A proline in a surface loop is the landmark of this site, with aromatic side chains of the starting nanobody gathered around its ring. The target is a bacterial CHAP domain-containing protein, and the sequence shown may be just one domain of it. All structures and binding outcomes here are computed predictions, not measurements.

Target sequence: MPYDGASAASYADSHAQPDSTGECAKYVRRAIEWGGISLPRTRYAKDYGPILKAAGFRAALGAPRKGDVIVIQPAPGHPAGHMAIYDGAHWISDFKQRHGFYPDPAYRNAQPSYEIYRHD

Starting nanobody (VHH): QLQLVESGGGLVQAGGSLRLSCTASGSVMSMGWFRQGPGKEREFVAVISLSSGSTYYVDSVKGRFTISRDNAKNTLYLQMNSLKSEDTAVYYCAAFSYRSPRIRWYWGKGTRVTVSS

Here is the predicted structure of the unmutated complex.
Amino acid sequence: MPYDGASAASYADSHAQPDSTGECAKYVRRAIEWGGISLPRTRYAKDYGPILKAAGFRAALGAPRKGDVIVIQPAPGHPAGHMAIYDGAHWISDFKQRHGFYPDPAYRNAQPSYEIYRHD
Amino acid sequence: QLQLVESGGGLVQAGGSLRLSCTASGSVMSMGWFRQGPGKEREFVAVISLSSGSTYYVDSVKGRFTISRDNAKNTLYLQMNSLKSEDTAVYYCAAFSYRSPRIRWYWGKGTRVTVSS
Repeated sequence: MPYDGASAASYADSHAQPDSTGECAKYVRRAIEWGGISLPRTRYAKDYGPILKAAGFRAALGAPRKGDVIVIQPAPGHPAGHMAIYDGAHWISDFKQRHGFYPDPAYRNAQPSYEIYRHD
Repeated sequence: QLQLVESGGGLVQAGGSLRLSCTASGSVMSMGWFRQGPGKEREFVAVISLSSGSTYYVDSVKGRFTISRDNAKNTLYLQMNSLKSEDTAVYYCAAFSYRSPRIRWYWGKGTRVTVSS
């Protein structure tokens, strides 16, 4: 069975913490695994784009859809980059992000590059 | 069960080159290389999509490493040039497969690369 993005997003929602834990990649990886696709562990969130493509995700165009995964490159003070999954309303990492896909003011100020991935 | 067998590791001086090989026993969607240095977590190195031929590399190896595949031999290669001491690691071949009963990544046992200064 391929990826169930709705299930992955629901998993992310139910496991999101009140505040950032510094473990965005772990939470998003677990959500994707619940949706049916395993991912190898790697040290930095910023490196997951190629891994997602290798697992059958493709670059997404247009408005985000439930189950889409964003990978964001580093911002000052954040060398690991960031990951989150879209639940249809919010981007969810290790916490529910209130102000779009950039997770905090450092990212919103620096606006590093990103790519959104989708598995159909 | 899908089997992945790596070869080509060894001892090499900094600035030198090595080529790693990995033979897969069955059909896979993507293949790649990961590595684990002494006392470190396993990290991504490079991946190739077998359907599109697209390649991706971690920043620290761009311009020095080249991933490629020989479809006829079902073999993945990693050409490693301009090796640095930081490249010392066990290199693992990895493959992603949609094949039932499991949709997951499969791993080789690894091949050791030691770069002496």

Numbering runs sequentially along each chain and follows no antibody scheme. The proline is target Pro40, met by binder Phe34, Trp105 and Trp107. Nearby, a target helix presents Pro50, Ile51, Lys53, Ala54 and Ala55. Every substitution is in the binder, and each mutant is built on and compared with the best design so far.

## Val47Ala + Phe96Tyr + Arg104His

In the starting design, Val47 rests on target Pro50, Phe96 lies against target Ile37 and Ala55, and Arg104 grazes target Ser38. Under these substitutions, predicted affinity drops sharply. No reliable bound structure emerges, so there are no new contacts to read, and the loss cannot be assigned to any one change.

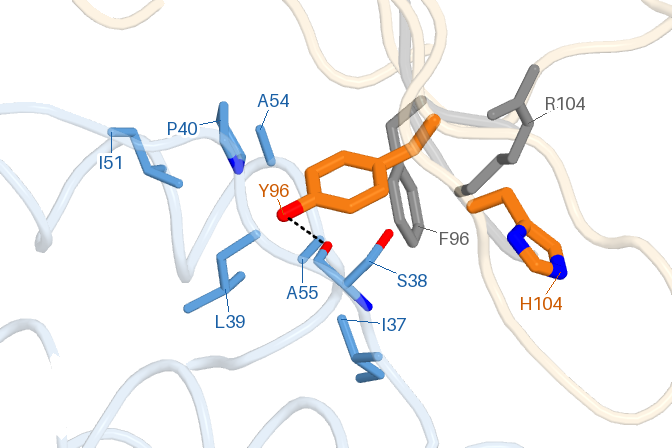
Phe96Tyr and Arg104His near target Ile37, Ser38, Ala54 and Ala55, with old side chains in gray, new ones in orange and target residues in blue. Only one of the repeated predictions is pictured each time, with dashes for its possible hydrogen bonds; only those that persist from model to model count as bonds in the text.

## Ser30Trp + Tyr98Gln + Ile103Thr

Ser30 hydrogen-bonds to the backbone of target Ala54, Tyr98 hydrogen-bonds to target His119, and Ile103 touches target Met1. Following these substitutions, the nanobody is predicted to bind far more weakly. Its placement becomes uncertain. Tryptophan may be too bulky for the serine's spot, but the effects cannot be separated.

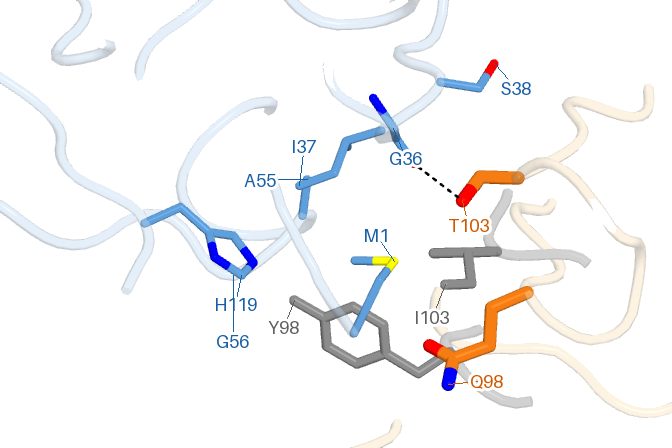
Ile103Thr and Tyr98Gln near target Met1, Ile37 and His119.

## Val47Ala + Phe96Pro + Ile103Val

The original side chains all make nonpolar contacts: Val47 with target Pro50, Phe96 with target Ile37 and Ala55, and Ile103 with target Met1. Carrying these substitutions, the nanobody is expected to be a much weaker binder than the starting design. It finds no dependable position. Lost nonpolar surface could be responsible, as could backbone strain from proline.

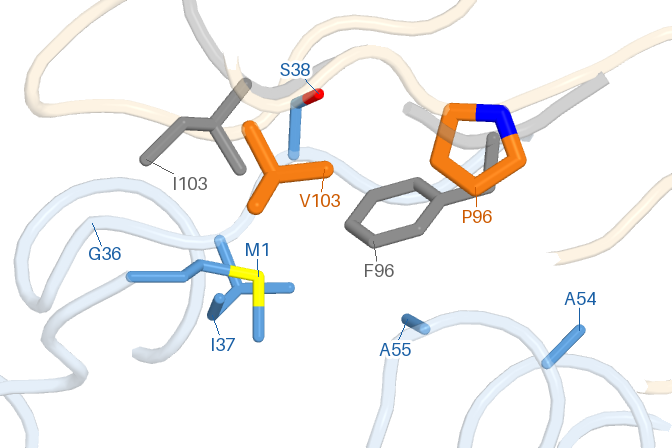
Ile103Val and Phe96Pro near target Met1, Ile37 and Ala55.

## Arg104Asn

Arg104, in the binder's CDR3 loop, only brushes target Ser38. The computed read on Arg104Asn is a gain in affinity, and this mutant becomes the best design so far. Asn104 hydrogen-bonds to the backbone of target Ser38, suggesting that a short amide fits this loop more readily than a long, charged arginine. Binder Phe96 also gains contact with target Ala54, while binder Trp105 loses target Leu39.

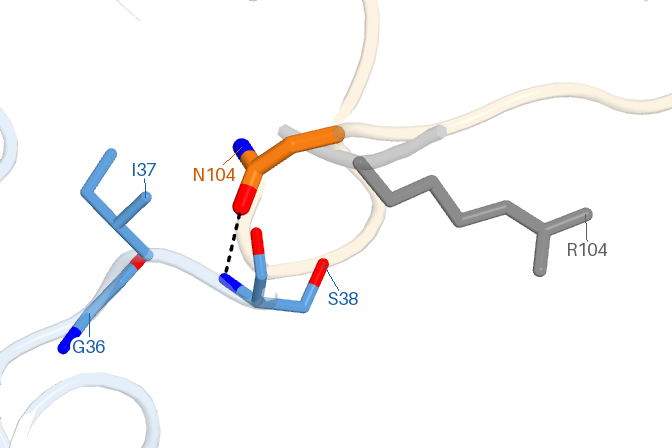
Arg104Asn beside target Gly36, Ile37 and Ser38.

## Ser30Leu

Ser30 sits against target Ala54 and hydrogen-bonds to its backbone. For Ser30Leu, the call is much worse predicted binding. The complex cannot be modelled with confidence. Leucine has no hydroxyl and needs more room, so this close approach to the helix probably calls for a small polar residue.

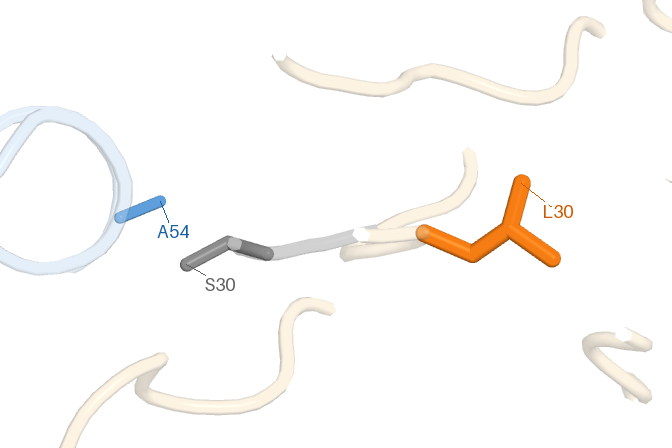
Ser30Leu beside target Ala54, with the mutant laid onto the earlier design's pose.

## Ile103Leu

In the best design so far, Ile103 has no lasting contact with the target. Under Ile103Leu, predicted affinity goes down. Leu103 touches target Ile37 and forms backbone-to-backbone hydrogen bonds with target Gly36 and Ser38, and binder Trp105 regains target Leu39. However, binder Tyr98 loses target Pro2 and His119, and binder Phe96 loses target Ala54. The loop seems to rearrange at a net cost.

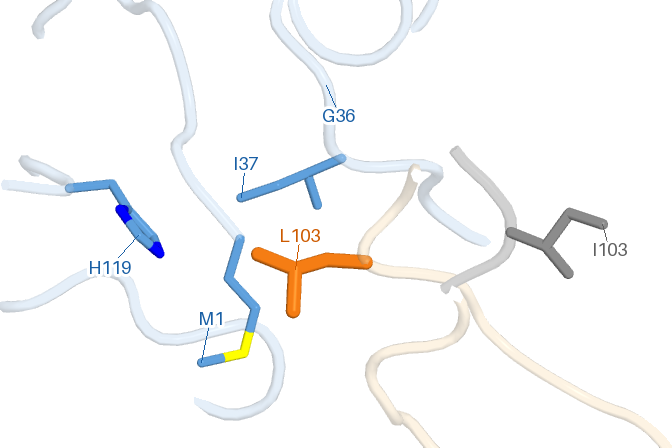
Ile103Leu near target Met1, Gly36, Ile37 and His119, with the old binder laid onto the new pose.

## Phe96Asp

The ring of Phe96 covers target Ile37, Ala54 and Ala55. Following Phe96Asp, the nanobody is predicted to bind much more weakly. No trustworthy pose remains. The likely cause is that aspartate removes the ring and brings a charge to a nonpolar patch, where little can repay the loss of its surrounding water.

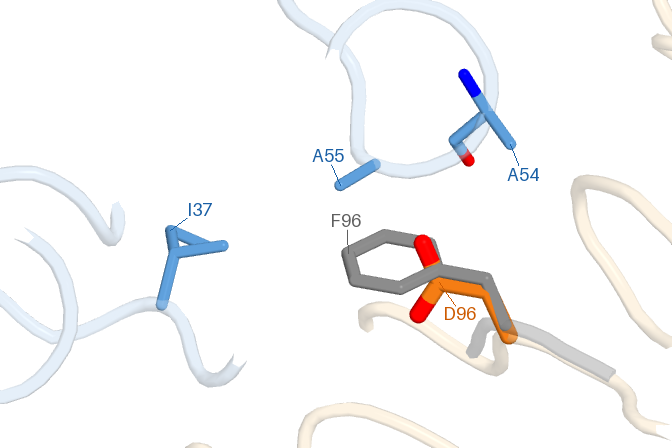
Phe96Asp near target Ile37, Ala54 and Ala55, with the mutant laid onto the earlier design's pose.

## Arg102Met

Arg102 makes no consistent contact with the target. Carrying Arg102Met, the nanobody is expected to be a far weaker binder than the best design so far. Met102 has no steady partner either. Binder Asn104 loses its bond to target Ser38, while binder Ile103 and Trp105 pick up target Pro2 and Leu39, respectively. A change in loop shape is plausible, but the contacts do not explain so large a loss.

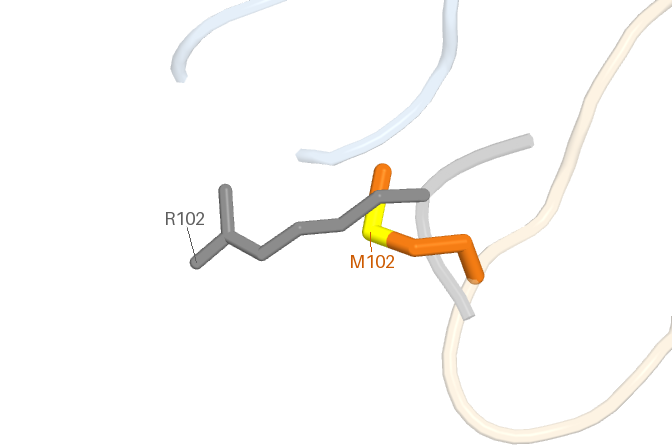
Arg102Met, with no target residue close enough to be drawn.

## Met29Leu

Met29, in CDR1, lightly touches target Gly56 just past the helix. The computed read on Met29Leu is a loss in affinity. Leu29 keeps no regular contact with the target. A branched side chain may lack methionine's flexible reach, though such a faint contact is thin evidence.

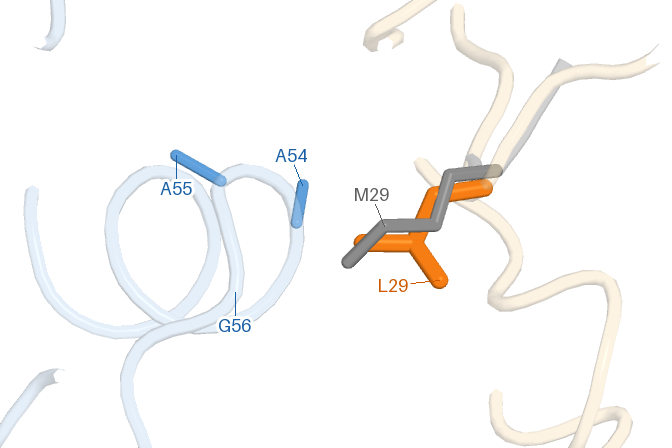
Met29Leu near target Ala54, Ala55 and Gly56.

## Tyr98Ala

Tyr98 leans on target Pro2 and hydrogen-bonds to target His119. For Tyr98Ala, the call is far worse predicted binding. Ala98 holds neither contact, and binder Asn104 loses its bond to the backbone of target Ser38. The position probably needs a side chain long enough to reach the target, which may also steady the loop.

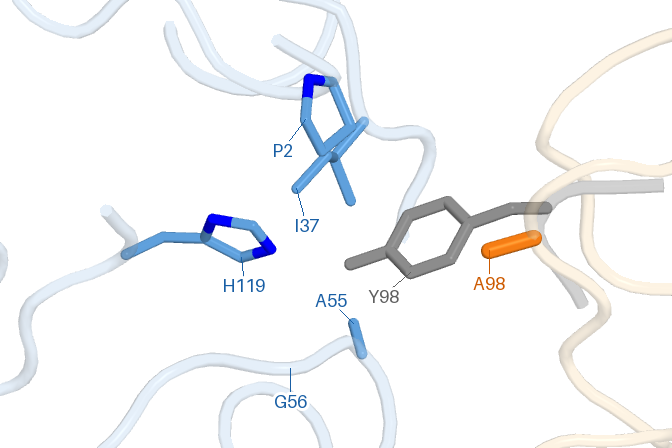
Tyr98Ala near target Pro2, Ile37 and His119.

## Phe96Leu

Phe96 spans target Ile37, Ala54 and Ala55. Under Phe96Leu, modelled affinity falls. Leu96 retains only target Ala55. Binder Ile103 gains contact with target Ile37 and hydrogen bonds to target Ser38, but binder Tyr56, Tyr98 and Asn104 lose their bonds to target Lys53, His119 and Ser38, respectively. Being nonpolar appears insufficient here without the breadth of the ring.

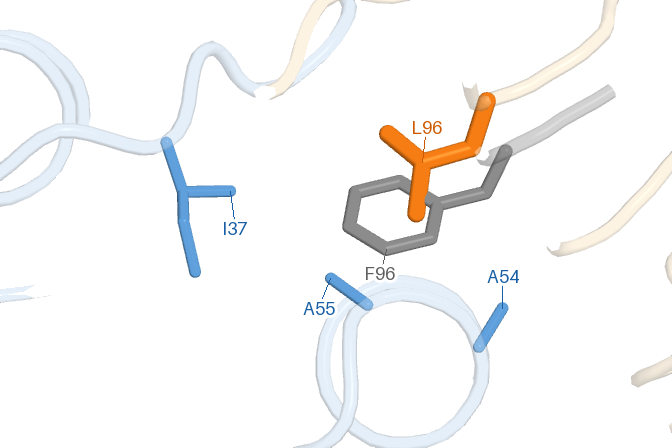
Phe96Leu against target Ile37, Ala54 and Ala55.

## Tyr98Arg + Pro101Arg + Asn104Leu

Tyr98 contacts target Pro2 and His119, Pro101 has no stable partner, and Asn104 bonds to the backbone of target Ser38. Following these substitutions, the nanobody is predicted to bind more strongly, and all three are carried forward.

Arg98 keeps target Pro2, Arg101 skims target Met1, Pro2 and Gly36, and Leu104 just reaches target Ser38. Binder Phe96 trades target Ile37 for target Leu39, Pro40 and Ile51. The hydrogen bonds from binder positions 98 and 104 disappear, as do those from binder Tyr56 to target Lys53 and binder Trp105 to target Ser38. Better seating of the phenylalanine may outweigh these losses, but no single substitution can take the credit.

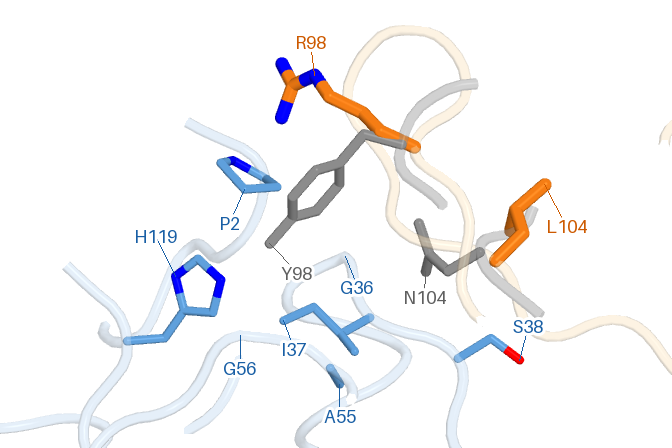
Tyr98Arg and Asn104Leu near target Pro2, Ser38 and His119.

## Arg102Met beside Arg101

Arg102 now lies against target Gly36. Carrying Arg102Met, the nanobody is expected to bind about as well as the best design so far, which keeps its arginine. Met102 makes the same contact, so charge seems dispensable in this version of the loop. The same substitution was costly earlier, which suggests that its effect depends on its neighbours.

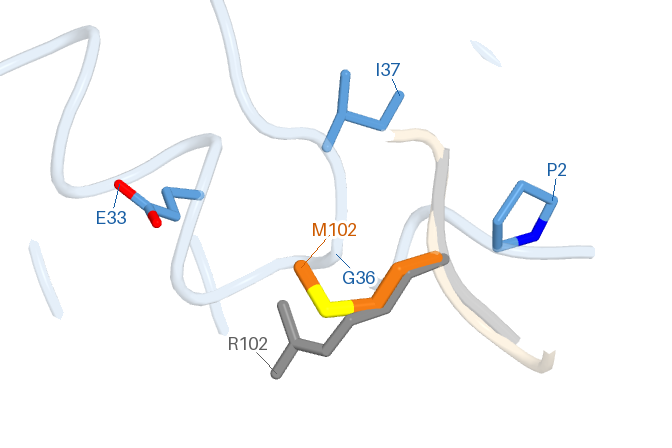
Arg102Met near target Pro2, Glu33, Gly36 and Ile37.

## Phe96Tyr

Phe96 now nestles among target Leu39, Pro40, Ile51, Ala54 and Ala55. The computed read on Phe96Tyr is a loss in affinity. Tyr96 keeps the alanines, touches target Ile37 and hydrogen-bonds to the backbone of target Ala55, but leaves the other partners. Binder Trp105 gains contacts with target Ser38, Leu39 and Ala54, while binder Ile103 loses target Ile37. Accommodating the hydroxyl probably draws the ring out of its nonpolar seat.

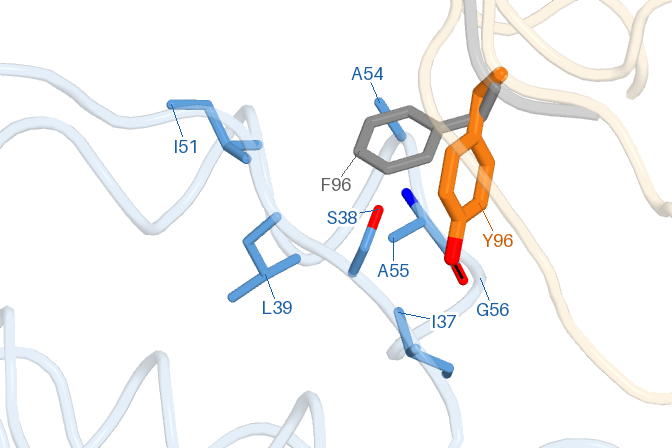
Phe96Tyr among target Ile37, Leu39, Ile51, Ala54 and Ala55.

## Arg98Tyr + Arg101Tyr + Arg102Ser

Arg98 rests on target Pro2, Arg101 grazes target Met1, Pro2 and Gly36, and Arg102 sits against target Gly36. For this combination, the call is much worse predicted binding. Tyr98 still meets target Pro2, Tyr101 brushes target Met1 and Pro2, and Ser102 scarcely reaches target Gly36. Binder Phe96 loses target Ile51. Removing so much positive charge may alter the loop or its attraction to the target, but the modest contact changes leave the cause open.

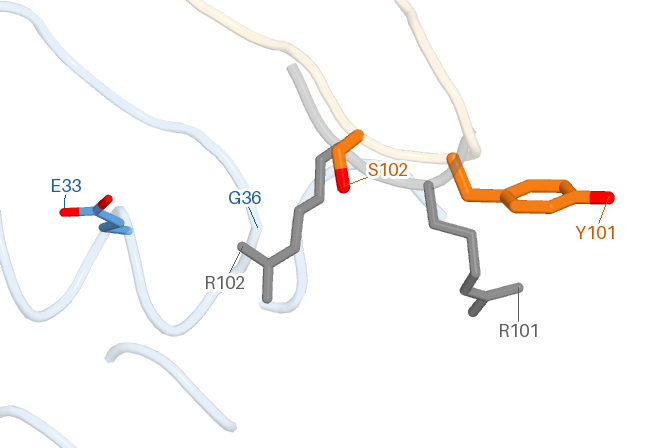
Arg101Tyr and Arg102Ser near target Glu33 and Gly36.

## Met29Thr

Met29 makes glancing contact with target Ala54, Ala55 and Gly56. Under Met29Thr, predicted affinity falls steeply. Thr29 has no persistent partner, and binder Phe96 loses target Ile51. Since leucine also fared worse here, methionine may help support the surrounding interface in a way that shorter, branched residues cannot.

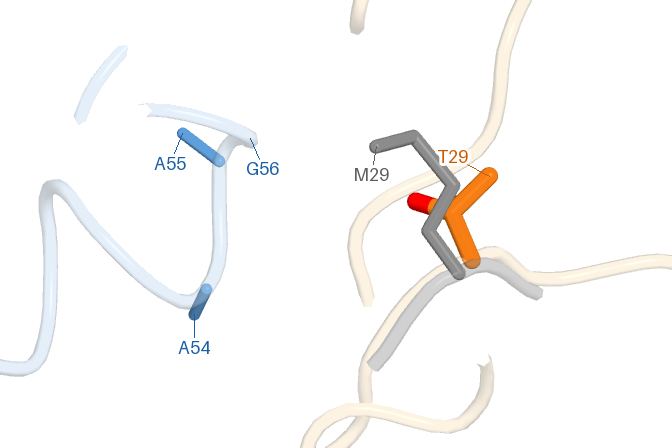
Met29Thr near target Ala54, Ala55 and Gly56.

## Trp105Met

Trp105 lies against target Pro40. Following Trp105Met, the nanobody is predicted to bind about as strongly as before, and the best design so far keeps tryptophan. Met105 also rests on the proline, so a flexible nonpolar side chain can apparently stand in for the indole ring.

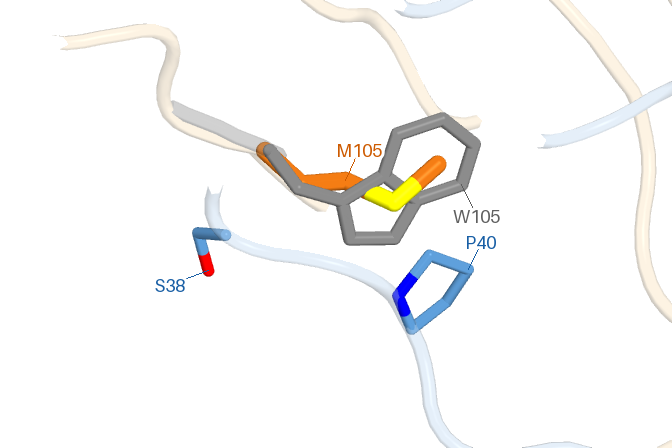
Trp105Met beside target Ser38 and Pro40.

## Ser49Ile

Ser49, at the start of CDR2, has no sustained contact with the target. Carrying Ser49Ile, the nanobody is expected to be a stronger binder than the best design so far, and the substitution is kept. Ile49 reaches target Lys53 and Ala54, probably filling space that serine left open beside the helix. Binder Trp105 also gains hydrogen bonds to target Ser38 and the backbone of target Leu39, and settles against that leucine, which may contribute.

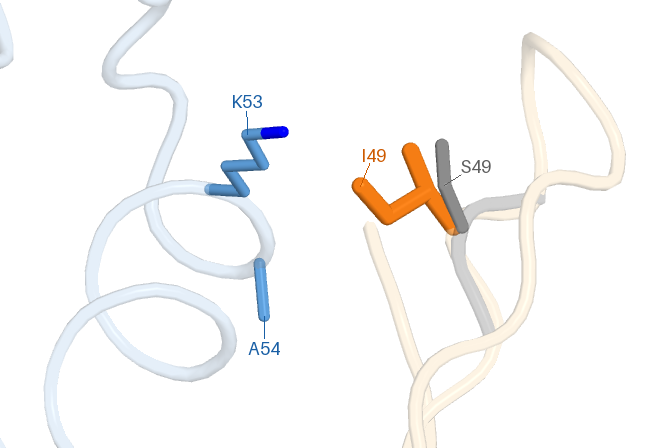
Ser49Ile beside target Lys53 and Ala54.

## The resulting design

The Ser49Ile mutant is the best design overall. It differs from the start by Ser49Ile + Tyr98Arg + Pro101Arg + Arg104Leu, is predicted to bind far better, and has a confidently modelled interface.

Final sequence: QLQLVESGGGLVQAGGSLRLSCTASGSVMSMGWFRQGPGKEREFVAVIILSSGSTYYVDSVKGRFTISRDNAKNTLYLQMNSLKSEDTAVYYCAAFSRRSRRILWYWGKGTRVTVSS

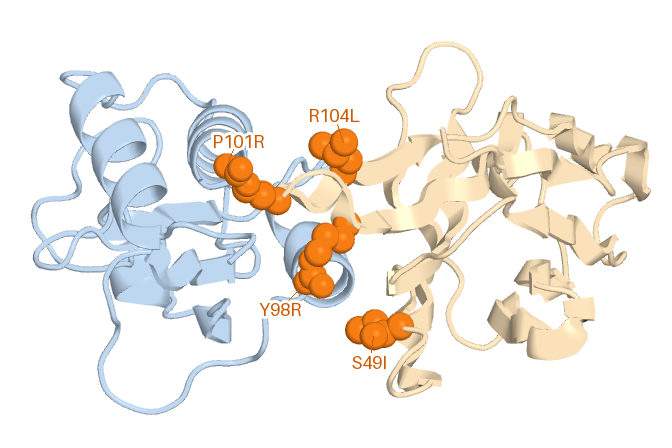
The whole final complex, with the target in pale blue, the binder in pale orange and the side chains that differ from the start as orange spheres.

## What this target wants

The predictions favor nonpolar coverage of target Pro40 and the neighbouring helix. At the centre is binder Phe96, which bridges loop and helix and outperforms leucine, tyrosine and aspartate. Around it, binder Phe34, Phe44, Val47, Tyr56 and Trp107 cover target Pro40, Pro50, Ile51 and Lys53, although none is tested alone. Isoleucine at binder position 49 extends this coverage, and either tryptophan or methionine serves at 105.

At the edges, the predictions favor a small hydrogen-bonding serine at binder position 30, methionine at 29, and a side chain at 98 long enough to reach target Pro2. Binder Ile103, whose backbone finally pairs with target Gly36 and Ser38, is preferred to leucine where the two are compared.

The changes to avoid in the binder are bulk at position 30, shorter branched residues at 29, a smaller or more polar residue at 96, truncation at 98, and replacing the arginines at 98, 101 and 102 together. New hydrogen bonds appear in both better and worse mutants, so the predictions favor them only where the nonpolar fit around binder Phe96 is preserved.